Student: The target is an SH3b domain-containing protein from Aeromicrobium, with this sequence: MAVGALVAVGPTTAGPAVAANDCTAPRWDVHPDLISTGTFSWGDGTAIRTAGYNDCTIVGRGYPNQGIDVHCSRQNDNGVWWVYARNTSTGKAGWASYSAVYTSGSVLPPRCS

The starting design is a 69-residue minibinder: QSRAERFLDSNVFSSFPEAQREMKREFEALVAARKAALGPAAPSDAEVLEEYERLFSELLELWQERQQQ

Here is the predicted structure of the unmutated complex.
């Protein structure tokens, strides 16, 4: 319900850019050099974003019947765990909230470094 | 004691996916109850999402810590 449907209103609001997290910082660059091993699946419509914040641009989505390759994990400045992952069905890669993916294997992928 | 700590102390789970699913269910019920009680004064969808993400992250860290004990 609430966790899968929320869209931040920040970019469409006429006021100051109050929700502009650091969506382009080097620490959120692609991390293809780490490979996680484990069984993961997308939640329904999981946003794949440019960085590990909910106001960063969505570049793709994942769905339960699509493939996922989880590379590594990282906490954002608010203590929230995100994973760098690729949708192997669409080729889209980026950051997804770990709360929006599921695992039957390893609980936490290697940290991105 | 944090919400994640109370959740894990009050329940027995055989796996993290099981704990994750049950925590999500309880959180969604809490959100629904708040919305019924508070109406427009209830936390926004964006605030709810961030609250859930923080709760999930706390649960994950606590689960891993306890598995290493």
């Amino acid at each position: 319900m609430a966790v899968g449907a929320l869209v931040a209103v920040g970019p469409t609001t006429a006021g100051p850019a109050v929700a502009a997290n650091d969506c382009t910082a080097p620490r959120w660059d692609v991390h293809p050099d780490l490979i996680s091993t484990g069984t993961f699946s997308w939640g329904d419509g999981t946003a794949i974003r440019t960085a590990g914040y909910n106001d960063c641009t969505i570049v793709g989505r994942g769905y339960p019947n699509q493939g996922i390759d989880v590379h590594c994990s990282r906490q954002n400045d608010n203590g929230v765990w995100w994973v760098y992952a690729r949708n192997t069905s669409t080729g889209k890669a980026g950051w997804a909230s770990y709360s929006a993916v599921y695992t039957s294997g390893s609980v936490l992928p290697p940290r991105c470094s | 004691q944090s919400r994640a700590e109370r959740f894990l102390d009050s329940n027995v789970f055989s796996s993290f996916p099981e704990a994750q699913r049950e925590m999500k269910r309880e959180f969604e019920a809490l959100v629904a109850a708040r919305k019924a009680a508070l109406g427009p004064a209830a936390p926004s969808d964006a605030e709810v999402l961030e609250e859930y993400e923080r709760l999930f992250s706390e649960l994950l860290e606590l689960w891993q810590e306890r598995q290493q004990q």

Where does it sit?

Tutor: Across several strands and loops. Binder helix 3 runs past target Asn54, Gln75, Val80, Trp81, Tyr98, Ser99, Val107 and Leu108, while helix 2 meets target Val101, Tyr102 and Val107. All structures and outcomes here are predicted rather than measured, and real binding may differ.

Student: Each variant changes the best binder so far, the parent. Which way is binding predicted to move with Phe16Val/Glu61Gln?

Tutor: Sharply downward. In the parent, Phe16 rests against target Val107, and Glu61 hydrogen-bonds to target Gln75 and Trp81. The variant has no reliable placement, and either change could be responsible.

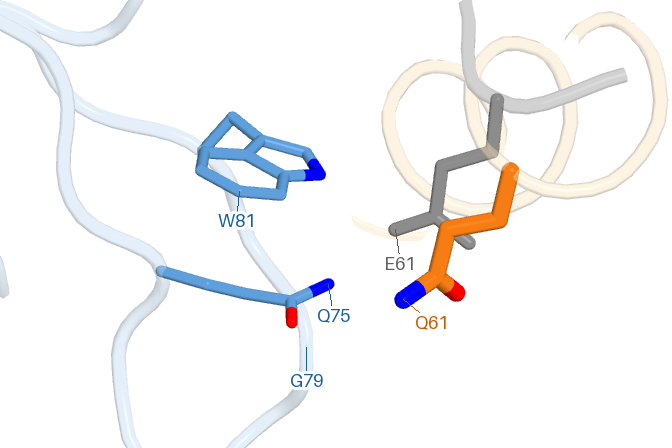
Glu61Gln, with the old side chain gray, the new one orange, and target Gln75, Gly79 and Trp81 blue. In every panel, a dashed line is a polar contact in that particular model; the description keeps to bonds found in a majority of the models.

Student: Does Ala46Gly/Leu49Val/Glu61Pro give better predicted affinity than the parent?

Tutor: No, far poorer, with no dependable pose. The parent's Leu49 touches target Val3 and Asn54. Proline cannot reproduce Glu61's hydrogen bonds, and both it and glycine may destabilize helix 3.

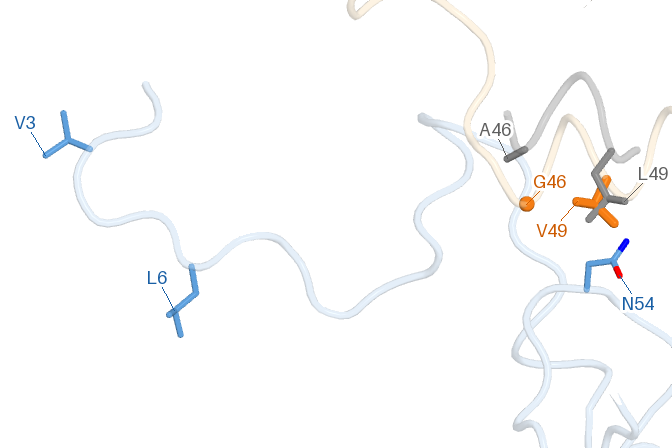
Leu49Val and Ala46Gly, with target Val3, Leu6 and Asn54.

Student: Might Lys24Leu/Phe56Gln/Ser57Tyr be expected to bind more poorly?

Tutor: Yes, much more poorly, and its placement is uncertain. The parent's Phe56 lies against target Tyr98 and Ser99, while Ser57 hydrogen-bonds to target Trp81's backbone. Tyrosine may be too bulky for that close approach.

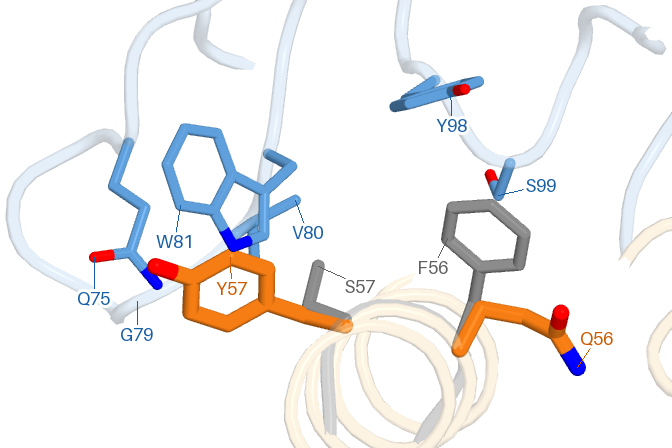
Ser57Tyr and Phe56Gln overlaid on the parent's pose, with target Val80, Trp81, Tyr98 and Ser99.

Student: What's Pro40Gly/Gln64Ile likely to do to binding?

Tutor: Enhance it, by prediction, so this becomes the parent. Gln64 touches target Val107 and Leu108; isoleucine keeps only Leu108 but may suit that greasy patch better. Binder Pro17 gains target Thr103, while helix 3 loses some packing. Loop position 40 makes no lasting contact, though it could contribute indirectly.

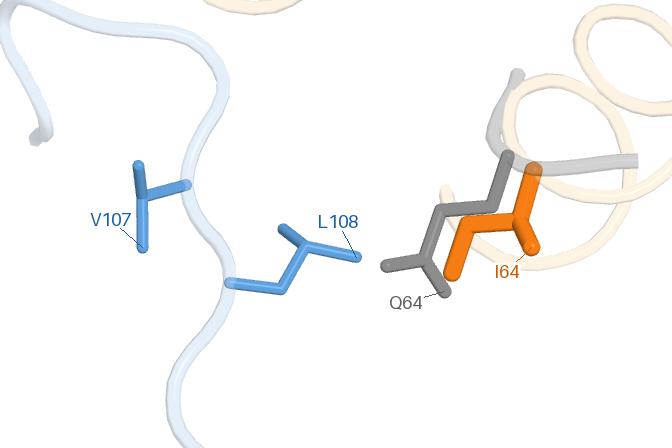
Gln64Ile, with target Val107 and Leu108.

Student: Is modelled binding preserved, improved or reduced following Val12Pro/Leu59Pro/Glu61Phe?

Tutor: Greatly reduced, with no trustworthy pose. Phenylalanine cannot make Glu61's hydrogen bonds. Binder Val12 and Leu59 have no steady target partners, but proline at 59 may disrupt helix 3.

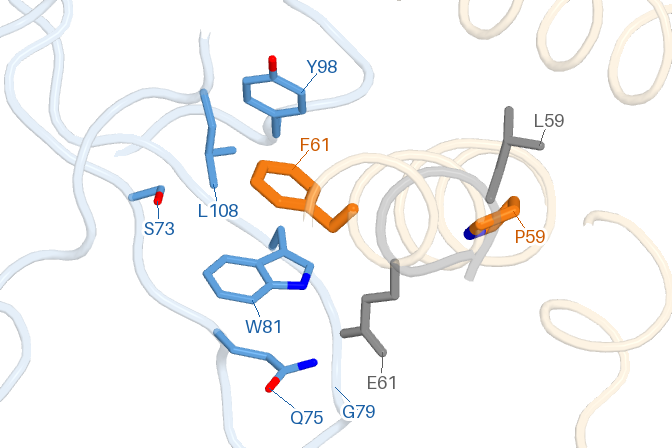
Glu61Phe and Leu59Pro, with target Gln75, Trp81, Tyr98 and Leu108.

Student: Which way does computed binding move with Glu61Met alone?

Tutor: Far downward. Methionine leans on target Trp81 but loses the hydrogen bonds to it and Gln75. Packing apparently cannot replace them.

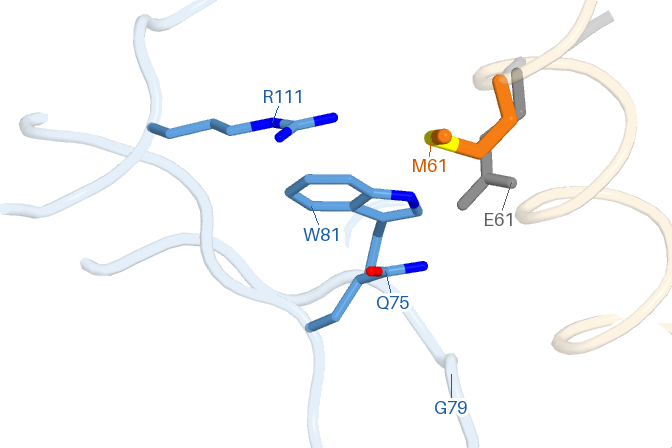
Glu61Met, with target Gln75, Gly79, Trp81 and Arg111.

Student: Does Glu61His improve predicted affinity?

Tutor: No, it is far poorer. Histidine holds no steady contact, and the binder shifts. Merely being polar seems insufficient here.

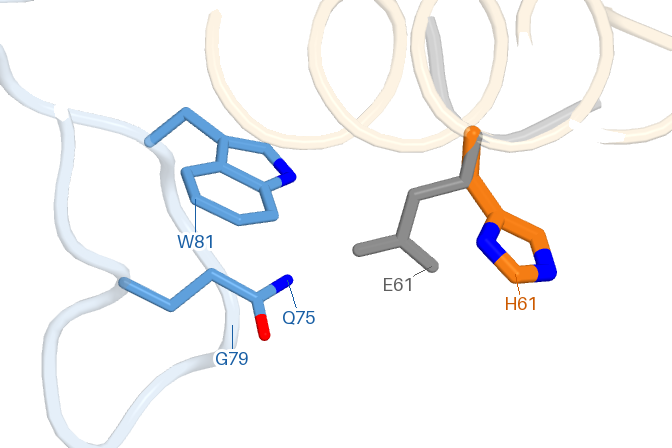
Glu61His, with target Gln75, Gly79 and Trp81.

Student: Should we expect poorer binding from Arg54Trp/Leu60Ser?

Tutor: Yes, far poorer, without a reliable pose. The parent's Arg54 only grazes the target, whereas Leu60 nestles among target Trp81, Tyr98 and Leu108. Small, polar serine probably leaves that hydrophobic surface uncovered, though tryptophan may also interfere.

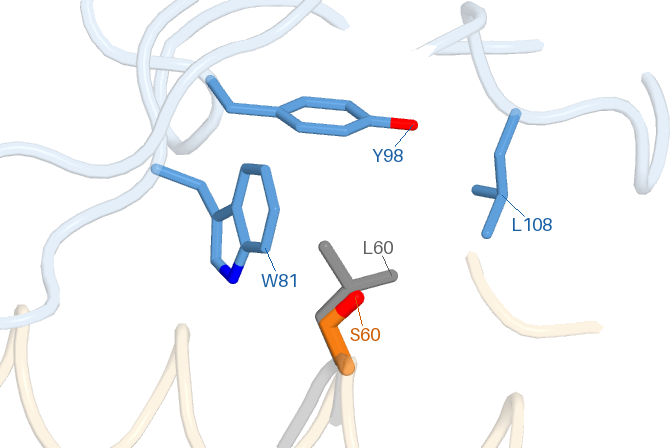
Leu60Ser overlaid on the parent's pose, with target Trp81, Tyr98 and Leu108.

Student: What's Glu50Arg/Glu53Arg predicted to do to binding?

Tutor: Diminish it greatly, leaving the placement unresolved. The parent's Glu50 just brushes the target, but Glu53 hydrogen-bonds to target Asn54 and Ser97 and touches Val80. Longer, positive arginine probably cannot fill that acceptor role.

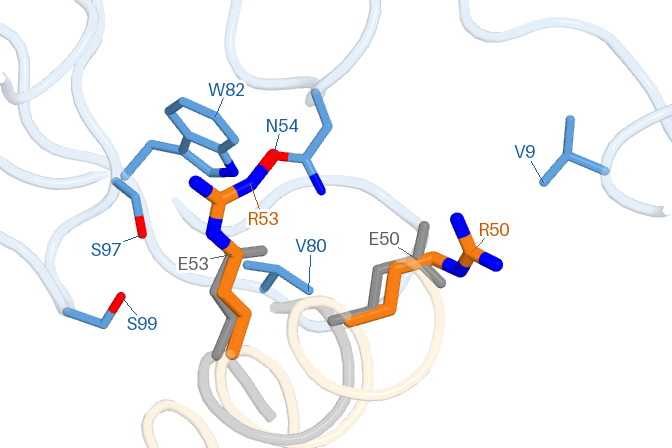
Glu53Arg and Glu50Arg, with target Asn54, Val80 and Ser97.

Student: Is predicted binding preserved, improved or reduced with Pro17Leu/Gln20Asn/Leu60Met?

Tutor: Much reduced. The parent's Gln20 hydrogen-bonds to target Val101's backbone, which shorter asparagine might not reach. With three interface changes and no credible pose, the cause stays open.

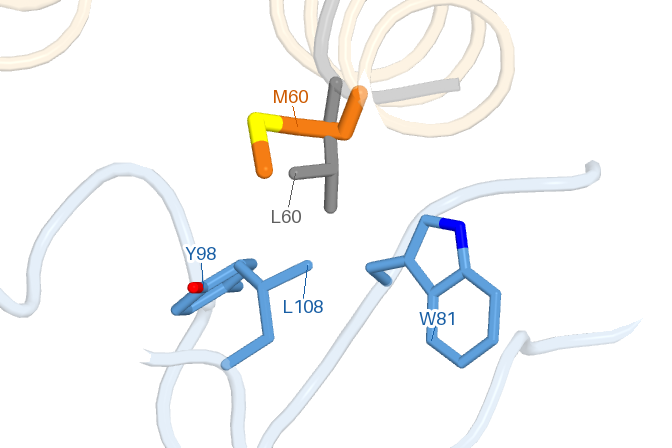
Leu60Met, with target Trp81, Tyr98 and Leu108.

Student: Where does modelled binding go with Pro17Tyr/Tyr52Phe/Leu60Val?

Tutor: It stays about flat, so the parent remains. Binder Tyr17 meets target Tyr102, and Phe52 keeps target Ser99, suggesting Tyr52's hydroxyl is dispensable. Binder Val60 loses target Trp81 but retains Tyr98 and Leu108; new packing elsewhere may compensate.

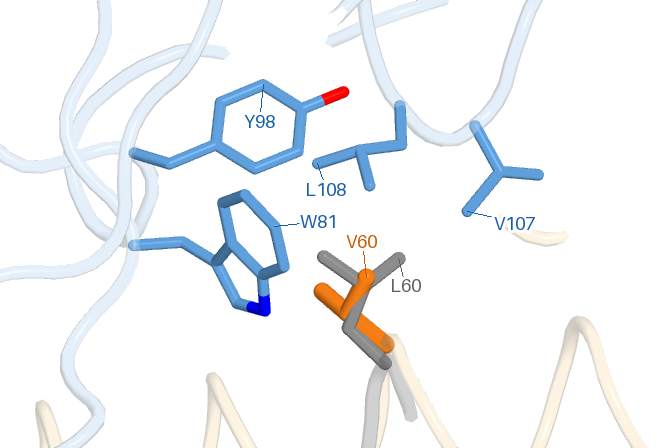
Leu60Val, with target Trp81, Tyr98, Val107 and Leu108.

Student: Does Pro17Ala give better computed affinity?

Tutor: Yes, and it becomes the parent. Alanine keeps target Thr103 while losing Gly105. Binder Phe16 gains target Leu108, and binder Lys24 gains target Tyr102. Removing proline may let helix 2 settle more comfortably.

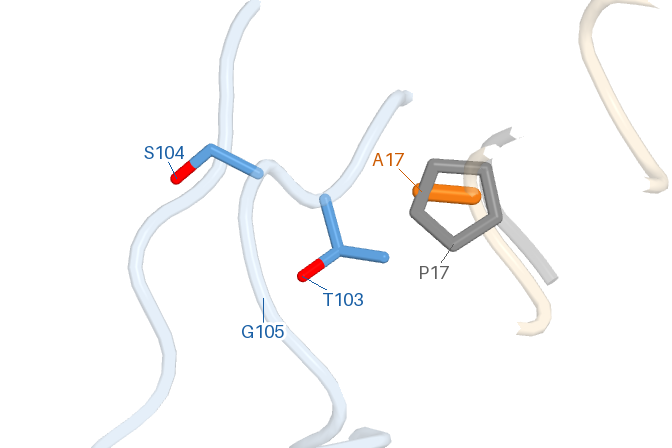
Pro17Ala, with target Thr103, Ser104 and Gly105.

Student: Might Ala17Pro/Glu61Ile be expected to weaken binding?

Tutor: Yes, severely. Proline returns, and isoleucine trades Glu61's hydrogen bonds for packing against target Trp81. The binder shifts, and its Gln20 loses the bond to target Val101's backbone.

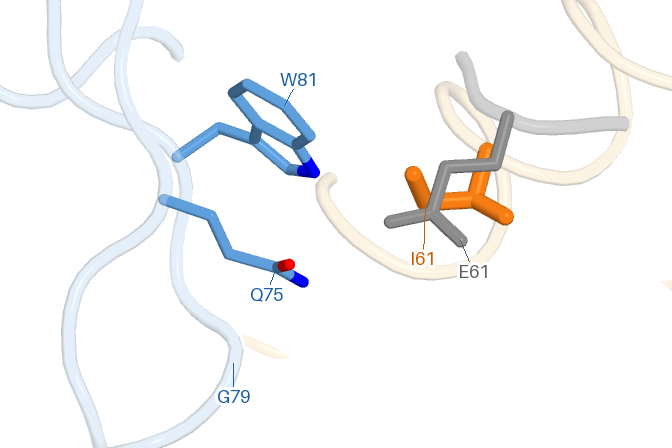
Glu61Ile, with target Gln75, Gly79 and Trp81.

Student: What's Arg3Ile expected to do to binding?

Tutor: Likely nothing, and it isn't kept. Neither side chain at this helix 1 position steadily touches the target, although binder Arg21 picks up target Tyr102.

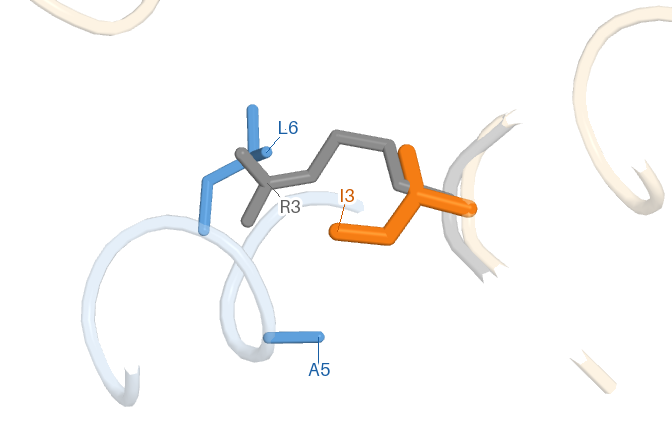
Arg3Ile, with the parent overlaid on the new pose, and target Ala5 and Leu6.

Student: Is computed binding preserved, improved or reduced following Glu61Gln alone?

Tutor: Reduced. Glutamine is nearly glutamate's shape, yet only skims target Gln75 and Trp81. That suggests these partners prefer a carboxylate, whose two oxygens both accept hydrogen bonds.

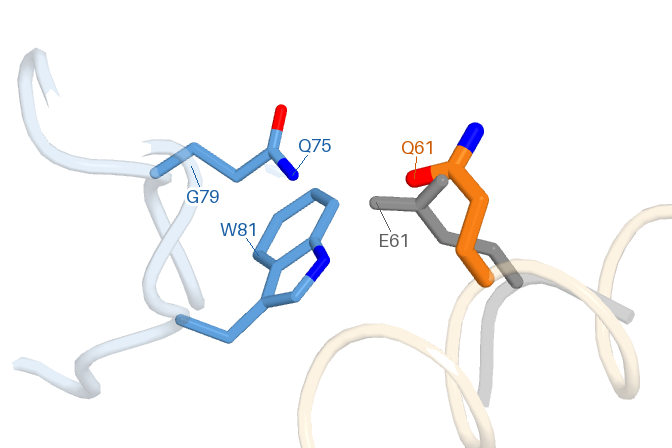
Glu61Gln, with target Gln75, Gly79 and Trp81.

Student: Which direction does predicted binding take with Gln20Ala/Arg54Leu/Glu61Lys?

Tutor: Steeply downward. Alanine gives up Gln20's bonds to the target backbone at Ser99 and Val101, and lysine finds no steady partner. Binder Leu54 gains packing against target Asn78 and Val80, apparently too little to compensate.

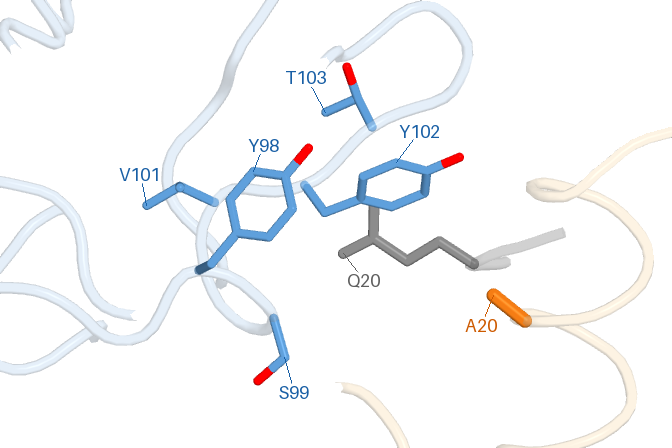
Gln20Ala, with target Tyr98, Ser99, Val101 and Tyr102.

Student: Does Phe16Tyr/Leu49Arg/Phe56Tyr give better modelled affinity?

Tutor: No, far poorer, with no settled placement. The parent's Phe16 touches target Leu108, and its Phe56 target Tyr98 and Serine 99's side of the site. Burying new hydroxyls could be costly, though the arginine may also matter.

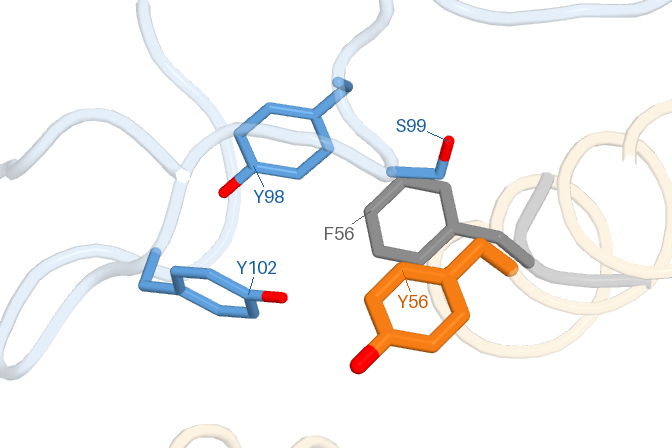
Phe56Tyr, with target Tyr98, Ser99 and Tyr102.

Student: Would Ser10Arg/Val48Ala/Phe56Val be expected to bind more poorly?

Tutor: No, better binding is predicted, and it becomes the parent. Binder Val56 keeps target Ser99 but releases Tyr98, which binder Phe16 now meets along with target Val107. Binder Ala17 moves from target Thr103 to Tyr102. Smaller valine may allow this repacking, although positions 10 and 48, without steady contacts, could help indirectly.

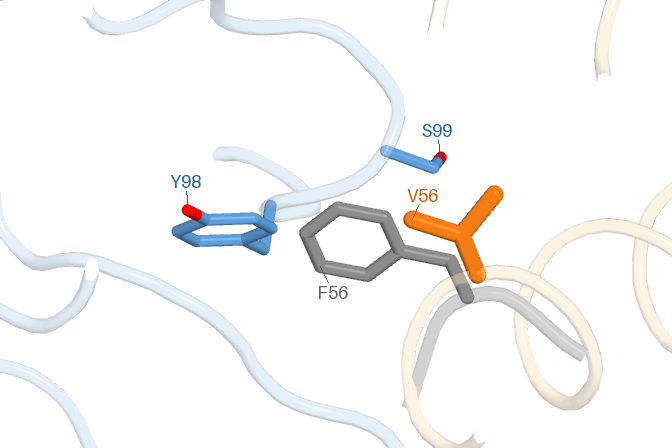
Phe56Val, with target Tyr98 and Ser99.

Student: Which design is best overall?

Tutor: That one, predicted to bind far better than the start. It carries Ser10Arg/Pro17Ala/Pro40Gly/Val48Ala/Phe56Val/Gln64Ile: QSRAERFLDRNVFSSFAEAQREMKREFEALVAARKAALGGAAPSDAEALEEYERLVSELLELWIERQQQ

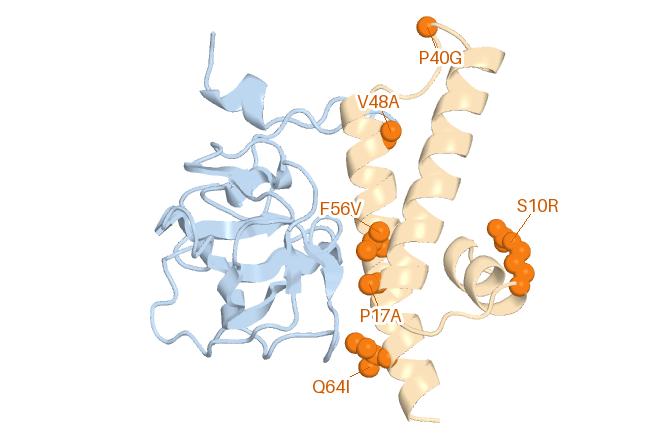
The final complex, with the target pale blue, the binder pale orange, and side chains differing from the start as orange spheres.

Student: So what does this target want from a binder?

Tutor: The predictions favor precise hydrogen bonds around a hydrophobic center. The clearest requirement is binder Glu61, facing target Gln75 and Trp81. They also favor keeping Gln20 for the target backbone at Tyr98, Ser99 and Val101, Glu53 for target Asn54 and Ser97, and small Ser57 for target Trp81's backbone, though none of those three is changed alone.

Nonpolar binder Phe16, Leu60, Trp63 and Ile64 together cover target Trp81, Tyr98, Val107 and Leu108. An aromatic ring at binder position 52 and compact valine at 56 suit target Ser99, and alanine is favored over proline at 17. The predictions argue against replacing Glu61 and, more tentatively, against prolines within helix 3, reversing Glu53's charge, or polar side chains at 56 and 60.